# Editing an antibody against a sigma-70 region 2 domain

A glutamate sat midway along a strikingly acidic stretch of helix, with aspartates close by and leucine and isoleucine a turn further on. This mix of charge and nonpolar surface belonged to the target, an RNA polymerase sigma-70 region 2 domain-containing protein from Candidatus Shapirobacteria.

Target sequence: MTISKQIPNNKLQNTISDEEIIKMVVAGDEEKYGKIISRYEKRLKGFIKKLIGNNLEVDDIVEDSLILAYQNLRGFDAKQQFSSWILRIAHNKTVDYIKKKKPKLVGDDEITNYELRMKTKV

The binder was an antibody Fv, numbered here sequentially along each chain.

Starting design: VH: QVQLQQSGGGSVKPGGSLKLSCSASGFFGLKPRISWVRQTPEKRLEWVASMERDDTEYYPDTVKGRFTISRDTVKNIVYLQMSSLRSEDTAMYYCVRRYSHHVYWGQGTTVTVSS VL: DVLLTQTPLSLPVSLGEQASISCRSSQSLVDSYGNTYLEWYLQKPGQSPKLLIYKVSNRFSGVPDRFSGSGSGTDFTLKISRVEAEDLGIYYCFQTLNGRATFGGGTKLEIK

The predicted pose of the binder on its target:
């Protein structure tokens, strides 16, 4: 499993849950999504960096993931953890980015193919 | 949608100061990667400042110590504070934002430094 | 800082002909992660520059396939297989390495 199993929220006592924020956003209070952005921007960056290393595309993929999550909030199942859901979105966007760069030949595990990206030929 | 609105240009004498502003409208105040790029009368493009999402600042040696990039995250405005201006700083100044492989340029603001 | 030298400075062409623009860097543009962030822009009169090619060879969305980028290390090329009137303007190469960026001096593509 390449996705972190848990992103802790336990430090935020007396803080509105992600799931409660999402309910507000879906109900029309769209400005509340800013709280999700604040909670997840750095966490997503760290997650994506583990998959593709430190490069300029990391910040683009973070931004794409936050926007895609917003666009698809109605499809989020509130019985599940939002953290797992948005990490899955970030994972899928990262895989899409890797596929656009080639290579397409290394096995079935596209995520482990970042060694090909790291292969610097002199 | 990302829209970049610029203001704050004008004419100053050598040694003077100006502060340029660049406001973004768009997605929920997400902190953008912003750069300032200038175009000289000779049509050369020169990068003069950038700020990453984590507020890390970068400058070329030609302006380091004279120019400062900053941002107000409440107002969603990025600034370029320019000091100790020289005639060679005369240019059209653009703010430039990168977003999901898109590069968005502001409309440009003219800065003229002359006696 | 990295210097980017573009040649030629002016490139007169006839419509339908191929055009080739060179960008040479004063040092390798391969970063410590193996990425090369070399881009090509086109600026038409009265407009801001527009991205054509990113990461050496990737066409930006909506850019016709007659544009192609190639190169590695210090030497990079933009080719236009069949020049059209809408392709006229000033072309710039651009690089980012270690948070710092530079532009090439520009190449004006114009009608013979």
């Amino acid at each position: 499993m390449t996705i972190s199993k848990q992103i802790p929220n336990n430090k935020l006592q007396n803080t509105i849950s992600d799931e409660e924020i999402i309910k507000m956003v879906v109900a029309g209070d769209e400005e509340k999504y800013g709280k999700i952005i604040s909670r997840y921007e750095k966490r997503l960056k760290g997650f994506i960096k583990k998959l593709i290393g430190n490069n300029l595309e990391v910040d683009d993929i973070v931004e794409d993931s936050l926007i895609l999550a917003y666009q698809n909030l109605r499809g989020f199942d509130a019985k599940q953890q939002f953290s797992s859901w948005i990490l899955r979105i970030a994972h899928n966007k990262t895989v899409d980015y890797i596929k656009k760069k080639k290579p397409k030949l290394v096995g079935d595990d596209e995520i482990t193919n970042y060694e090909l990206r790291m292969k610097t030929k002199v | 949608q990302v829209q970049l609105q610029q203001s704050g240009g004008g004419s100053v004498k050598p040694g003077g100061s100006l502060k340029l502003s660049c406001s973004a409208s768009g997605f929920f105040g997400l902190k953008p990667r912003i750069s300032w790029v200038r175009q000289t009368p000779e049509k050369r493009l020169e990068w003069v400042a950038s700020m990453e999402r984590d507020d890390t600042e970068y400058y070329p040696d030609t302006v380091k110590g004279r120019f400062t990039i900053s941002r107000d995250t409440v107002k969603n405005i990025v600034y370029l504070q320019m000091s100790s201006l020289r005639s060679e700083d005369t240019a059209m100044y653009y703010c430039v934002r990168r977003y999901s492989h898109h590069v968005y340029w502001g409309q440009g603001t003219t800065v003229t430094v002359s006696s | 800082d990295v210097l980017l030298t573009q040649t030629p400075l002016s490139l007169p062409v006839s419509l339908g002909e191929q055009a080739s623009i060179s960008c040479r860097s004063s040092q390798s543009l391969v970063d410590s992660y193996g990425n090369t962030y070399l881009e090509w822009y086109l600026q038409k009169p009265g407009q801001s520059p527009k991205l054509l090619i990113y990461k050496v060879s990737n066409r930006f969305s909506g850019v016709p396939d007659r544009f192609s980028g190639s190169g590695s290390g210090t030497d990079f090329t933009l080719k236009i297989s069949r020049v059209e009137a809408e392709d006229l303007g000033i072309y710039y190469c651009f690089q980012t390495l270690n948070g710092r960026a530079t532009f090439g001096g520009g190449t004006k593509l114009e009608i013979k």

Nothing was measured in a lab: every structure and every outcome was a computed prediction. Each candidate was made from, and compared with, the working design, meaning the best one so far. The starting design had no reliably modelled position on the target, so its residues had no dependable contacts.

## 1. Heavy-chain L30K and R53K

This candidate put lysines at heavy-chain L30 in CDR-H1 and R53 in CDR-H2, neither of which had a known partner. The double change was predicted to hurt binding and was dropped. The antibody's position stayed uncertain, so no contact explained the loss.

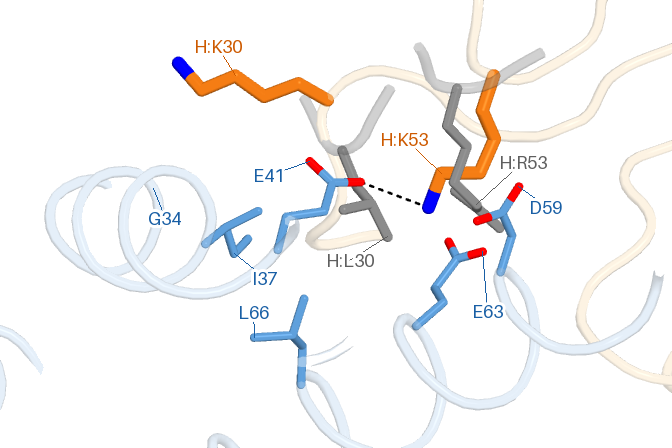
Heavy-chain R53K and L30K near target I37, E41, E63 and L66, with old side chains gray, new ones orange and target residues blue. In every panel, a dashed line is a polar contact in that particular model; the text follows the consensus of the predictions, so the two can differ.

## 2. Heavy-chain L30Y and S100R

Heavy-chain L30 became tyrosine and S100, in CDR-H3, became arginine, both starting without defined contacts. Set against the working design, the variant was expected to bind more weakly. Both side chains had grown, but no trustworthy complex emerged to show whether bulk mattered.

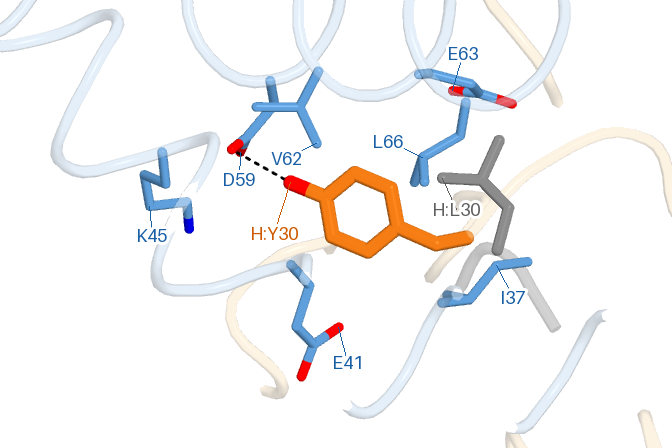
Heavy-chain L30Y near target I37, E41, E63 and L66.

## 3. Heavy-chain R98H and light-chain Y37F

These edits removed a firm positive charge from CDR-H3 and a hydroxyl from CDR-L1, at positions with no established partners. With both in place, the antibody was predicted to bind more loosely. The docking remained unresolved, and so did the cause.

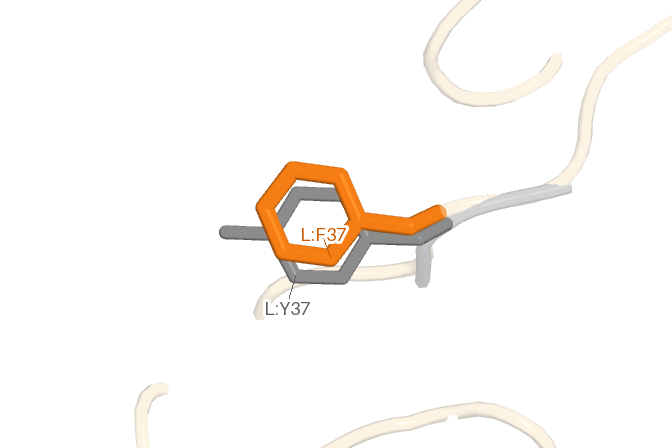
Light-chain Y37F, with no target residue close enough to draw.

## 4. Light-chain Y33D

Light-chain Y33 in CDR-L1, likewise without a known contact, became aspartate. Y33D weakened predicted binding. An added negative charge might suit an acidic surface poorly, though there was no reliable structure to support that guess.

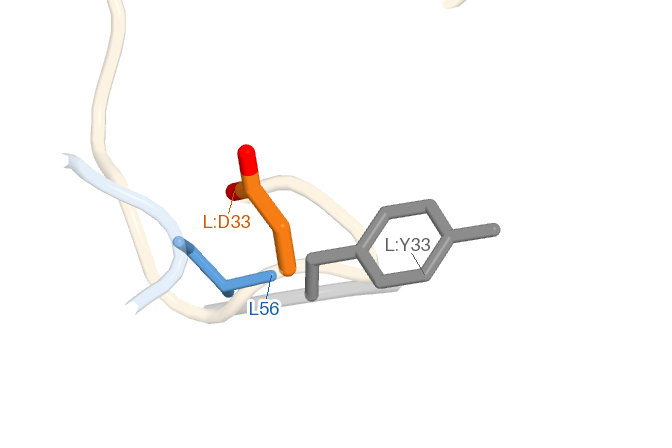
Light-chain Y33D near target L56.

## 5. Heavy-chain F27L and L30A

Two hydrophobic CDR-H1 residues with undefined contacts, heavy-chain F27 and L30, were made smaller. The pair left the antibody a weaker binder in the prediction. It still found no settled position, and the starting sequence remained the working design.

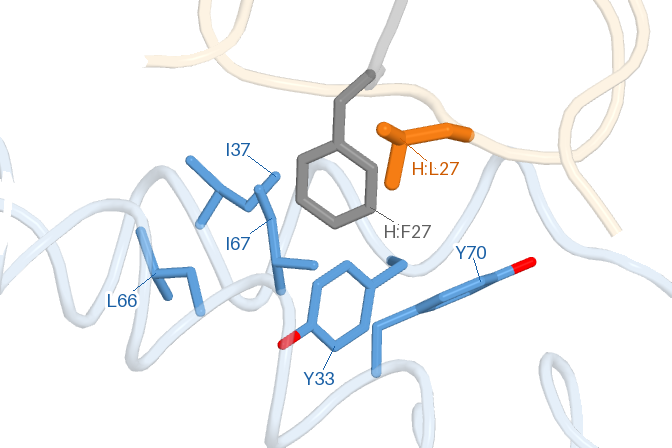
Heavy-chain F27L near target Y33, I37, I67 and Y70.

## 6. Heavy-chain R53K

Heavy-chain R53, still without an identifiable partner, became lysine, this time alone. The predicted consequence was greatly strengthened binding, and the edit was carried forward.

The antibody now docked convincingly, with heavy-chain K53 forming a salt bridge to target E63. Both residues are positive, so the likely difference was shape: lysine's compact tip may have fitted where arginine's broad one did not. The result also pointed to L30K as the liability in candidate 1.

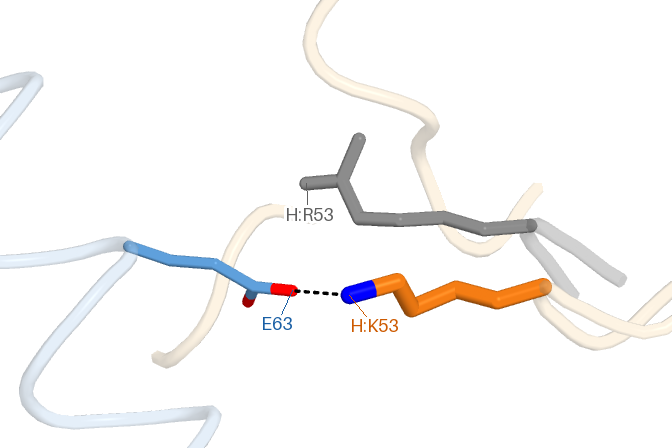
Heavy-chain R53K beside target E63.

## 7. Heavy-chain G29H and light-chain Y37R

Heavy-chain G29 in CDR-H1, which had no steady contact, became histidine. Light-chain Y37, which hydrogen-bonded to target E57, became arginine. The change was predicted to help binding, and both edits joined the working design.

Heavy-chain H29 rested against target G34, while light-chain R37 formed salt bridges with target E57 and D60. Heavy-chain K53 also reached target E41 and Y99 met target E63, although heavy-chain L30 left target I67. Arginine plausibly suited the acidic pair, and histidine the space above a glycine, but their contributions could not be separated.

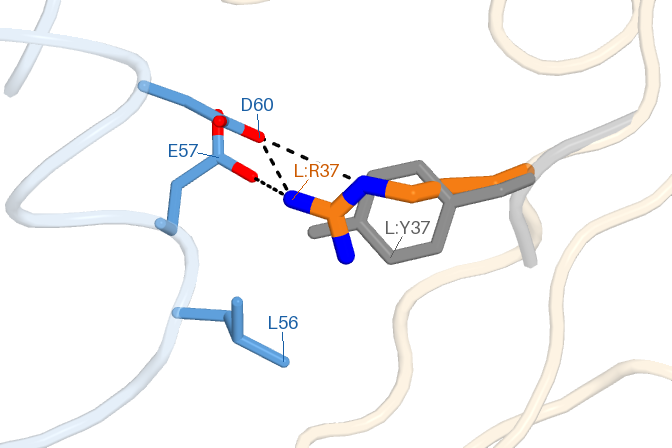
Light-chain Y37R near target L56, E57 and D60.

## 8. Heavy-chain L30V and light-chain R37L

Heavy-chain L30, nestled against target I37, E63 and L66, was shortened to valine. Light-chain R37, paired with target E57 and D60, became leucine. Compared with the working design, this variant was expected to bind far more weakly and was rejected.

The complex could no longer be modelled reliably. Leucine cannot form salt bridges and valine has less reach, so either edit could have been responsible.

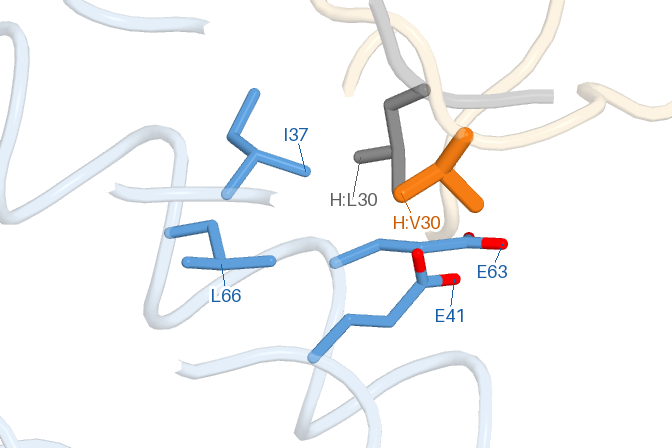
Heavy-chain L30V near target I37, E41, E63 and L66.

## 9. Heavy-chain F28V

Heavy-chain F28 in CDR-H1 had no lasting contact with the target and became valine. With the edit in place, the antibody was predicted to bind about as before, so F28 stayed.

Valine made no steady contact either. Heavy-chain F27 picked up target Y33 and I67, and H29 picked up target E31, without evident benefit. The ring at position 28 seemed dispensable.

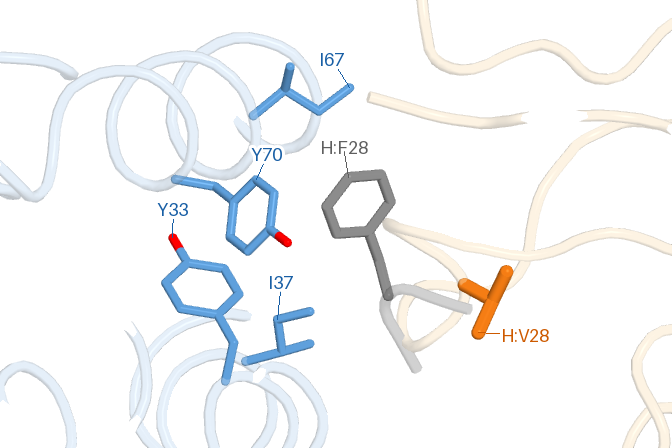
Heavy-chain F28V near target Y33, I37, I67 and Y70.

## 10. Heavy-chain F28Y and light-chain Y33D

The unengaged heavy-chain F28 became tyrosine. Light-chain Y33, which lay against target N55 and made a backbone hydrogen bond with target K101, became aspartate. Together the edits sharply weakened predicted binding and were discarded.

Heavy-chain Y28 only grazed target E30 and E31, and light-chain D33 merely brushed target L56. Heavy-chain F27 gained target I67, but K53 lost its bridge to target E41. Candidate 4 made the aspartate the likelier culprit, though F28Y was never tested alone.

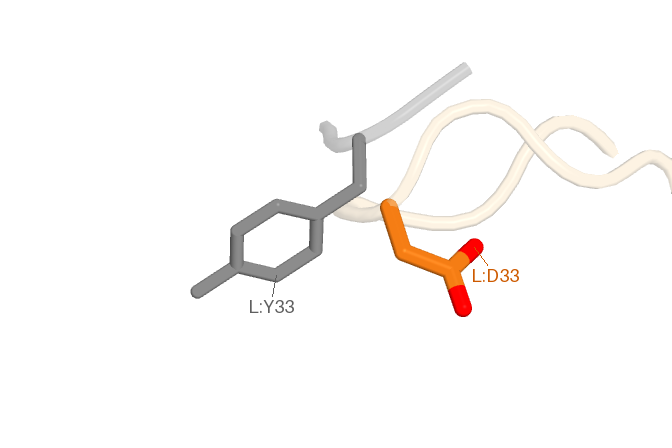
Light-chain Y33D, with no target residue within drawing range.

## 11. Heavy-chain G26P and H102G

Heavy-chain G26 in CDR-H1, lightly touching target E31, became proline. H102 in CDR-H3, which hydrogen-bonded to target D64 and leaned on I67, became glycine. These edits left a much weaker predicted binder and were not kept.

The antibody shifted. Heavy-chain P26 met target Y33 and other contacts appeared, but G102 held nothing, and heavy-chain R33 lost its bridges to target D60 and E63. Removing the histidine or stiffening CDR-H1 could each have unseated the interface.

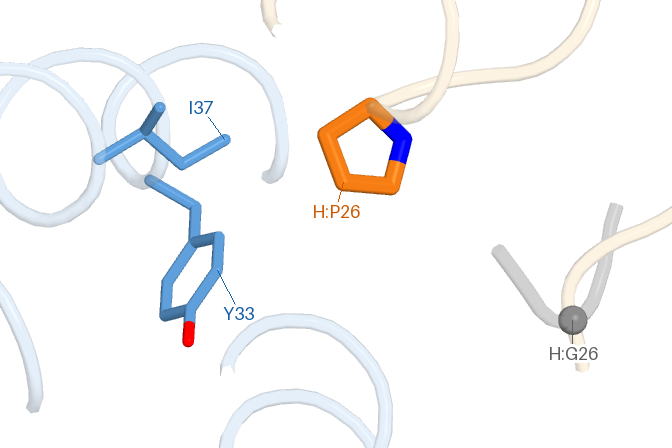
Heavy-chain G26P near target Y33 and I37.

## 12. Heavy-chain L30D and light-chain Y33D

Aspartates replaced heavy-chain L30, which touched target I37, E63 and L66, and light-chain Y33, which touched target N55 and K101. The modelled consequence was severely weakened binding, and the working design stood.

The antibody moved, leaving heavy-chain D30 without a steady partner and light-chain D33 skimming target L56. Heavy-chain R33 again lost its salt bridges, and H29 left target G34. Trading nonpolar surface for negative charge probably clashed with this acidic face.

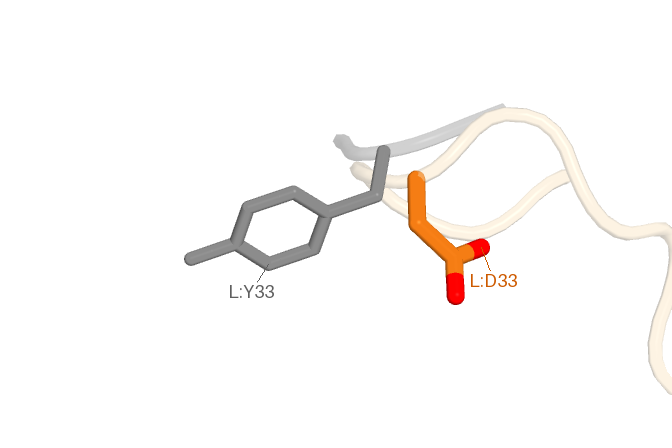
Light-chain Y33D, with no target residue near enough to appear.

## 13. Heavy-chain S100K and light-chain Y33N

Heavy-chain S100, tucked against target D60 with a backbone hydrogen bond to target E63, became lysine. Light-chain Y33, beside target N55 and K101, became asparagine. The change was predicted to hurt binding badly and was set aside.

No dependable docking survived. Lysine may have been too long for serine's space despite its complementary charge, but the light-chain edit could have shared the blame.

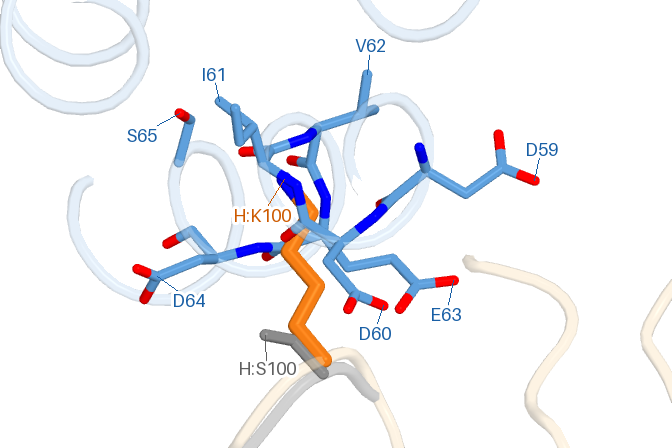
Heavy-chain S100K near target D59, D60, E63 and D64.

## 14. Heavy-chain H102Y and light-chain Y33N

Tyrosine replaced heavy-chain H102, the partner of target D64 and I67. Asparagine again replaced light-chain Y33, the partner of target N55 and K101. Next to the working design, the variant was expected to bind more weakly, so it was dropped.

Heavy-chain Y102 retained target I67 but not the bond to D64. Light-chain N33 hydrogen-bonded to target N55 and kept the backbone bond with K101, suggesting that this bond needed no ring. New bonds elsewhere apparently did not offset the losses, which included heavy-chain K53's bridge to target E41.

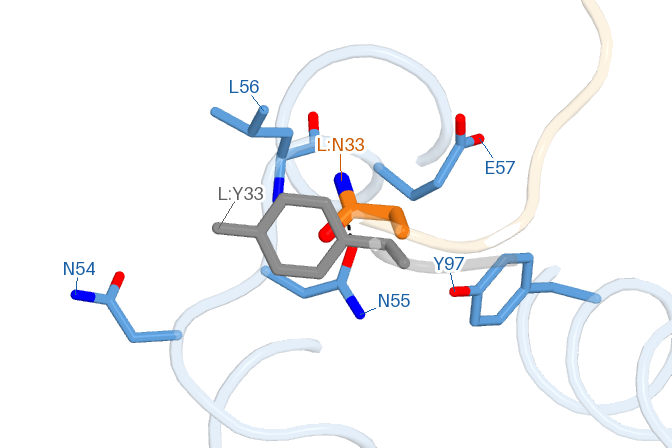
Light-chain Y33N near target N55, L56, E57 and Y97.

## 15. Heavy-chain S100H

Heavy-chain S100, close against target D60 and E63, became histidine. With this edit in place, the antibody was predicted to bind far more loosely, and serine was retained.

The histidine hydrogen-bonded to target E57 and D64 and made a backbone bond with D60. However, the antibody shifted. Heavy-chain R97 gained a bridge to target E63, while R33 lost its own and K53 lost target E41. The position probably needed a small residue, consistent with the arginine and lysine candidates.

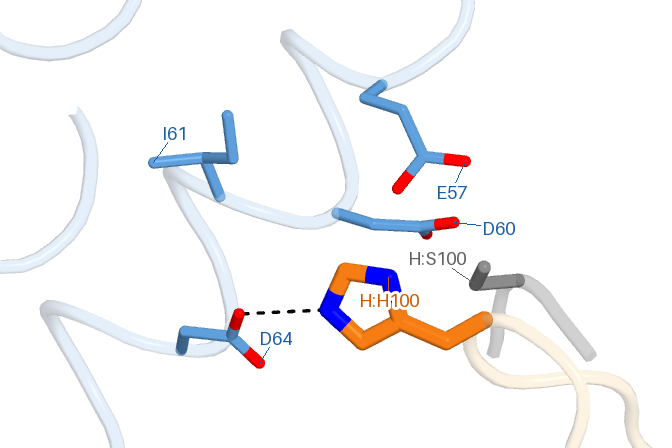
Heavy-chain S100H near target E57, D60, I61 and D64.

## 16. Heavy-chain H101N

Heavy-chain H101 in CDR-H3, which lay against target D64, became asparagine. H101N greatly weakened predicted binding and was rejected.

Heavy-chain N101 and S100 both hydrogen-bonded to target D64, yet heavy-chain R33 and Y99 lost target E63, and K53 lost target E41. The histidine ring may have held the loop in a register that supported those interactions.

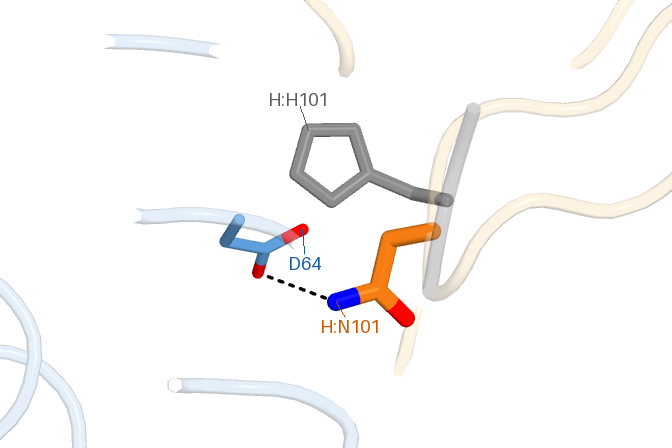
Heavy-chain H101N beside target D64.

## 17. Heavy-chain F28E and light-chain S32R

Heavy-chain F28 became glutamate and light-chain S32, in CDR-L1, became arginine. Neither original residue had a steady contact. The pair left the antibody a stronger predicted binder and was carried forward.

Heavy-chain E28 only brushed target G34 and I37, and light-chain R32 had no lasting partner. Heavy-chain F27 gained target I67, but that had also happened in unimproved candidates. The contacts did not explain the gain.

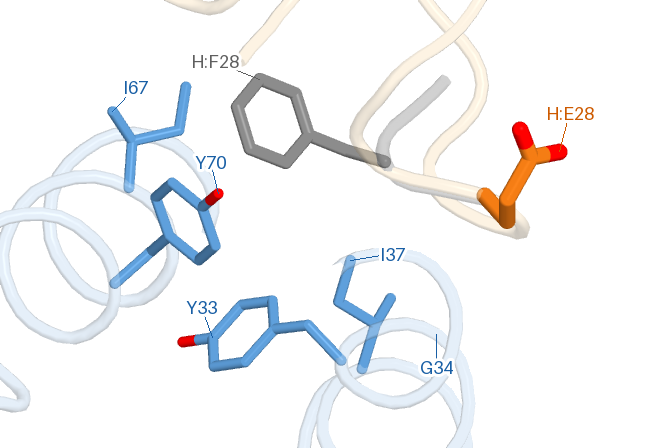
Heavy-chain F28E near target Y33, G34, I37, I67 and Y70.

## What the target wanted

Candidate 17 was the best overall, with a confidently modelled interface and far better predicted binding than the start. It carried heavy-chain F28E, G29H and R53K with light-chain S32R and Y37R.

Final design: VH: QVQLQQSGGGSVKPGGSLKLSCSASGFEHLKPRISWVRQTPEKRLEWVASMEKDDTEYYPDTVKGRFTISRDTVKNIVYLQMSSLRSEDTAMYYCVRRYSHHVYWGQGTTVTVSS VL: DVLLTQTPLSLPVSLGEQASISCRSSQSLVDRYGNTRLEWYLQKPGQSPKLLIYKVSNRFSGVPDRFSGSGSGTDFTLKISRVEAEDLGIYYCFQTLNGRATFGGGTKLEIK

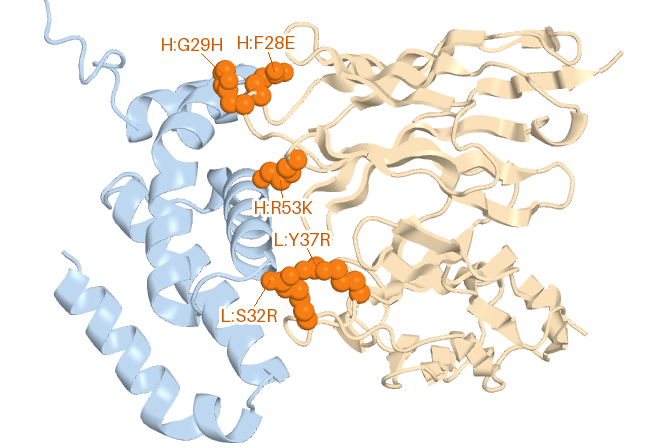
The whole final complex, with the target pale blue, the binder pale orange and side chains that differ from the start as orange spheres.

The predictions favored positive side chains facing the acidic helices. Heavy-chain K53 bridged target E41 and E63, and heavy-chain R33 bridged D60 and E63. Light-chain R37 bridged target E57 and D60, with light-chain K55 also on E57. Shape mattered too, since heavy-chain position 53 strongly preferred lysine to arginine.

In CDR-H3, the models favored a small serine at 100 against target D60 and histidines at 101 and 102 against target D64. Nonpolar contact came from heavy-chain F27 on target I37, I67 and Y70, L30 on I37, and Y99 on E63 and I67. Heavy-chain H29 covered target G34, and light-chain Y33 covered target N55 and L56. Heavy-chain position 28 accepted valine or glutamate.

The predictions argued against bulk at heavy-chain 100 and against replacing heavy-chain H101. They also disfavored replacing heavy-chain L30, heavy-chain H102 or light-chain Y33, although that evidence came mostly from paired edits. Above all, they disfavored new local hydrogen bonds that came at the cost of the wider salt-bridge network.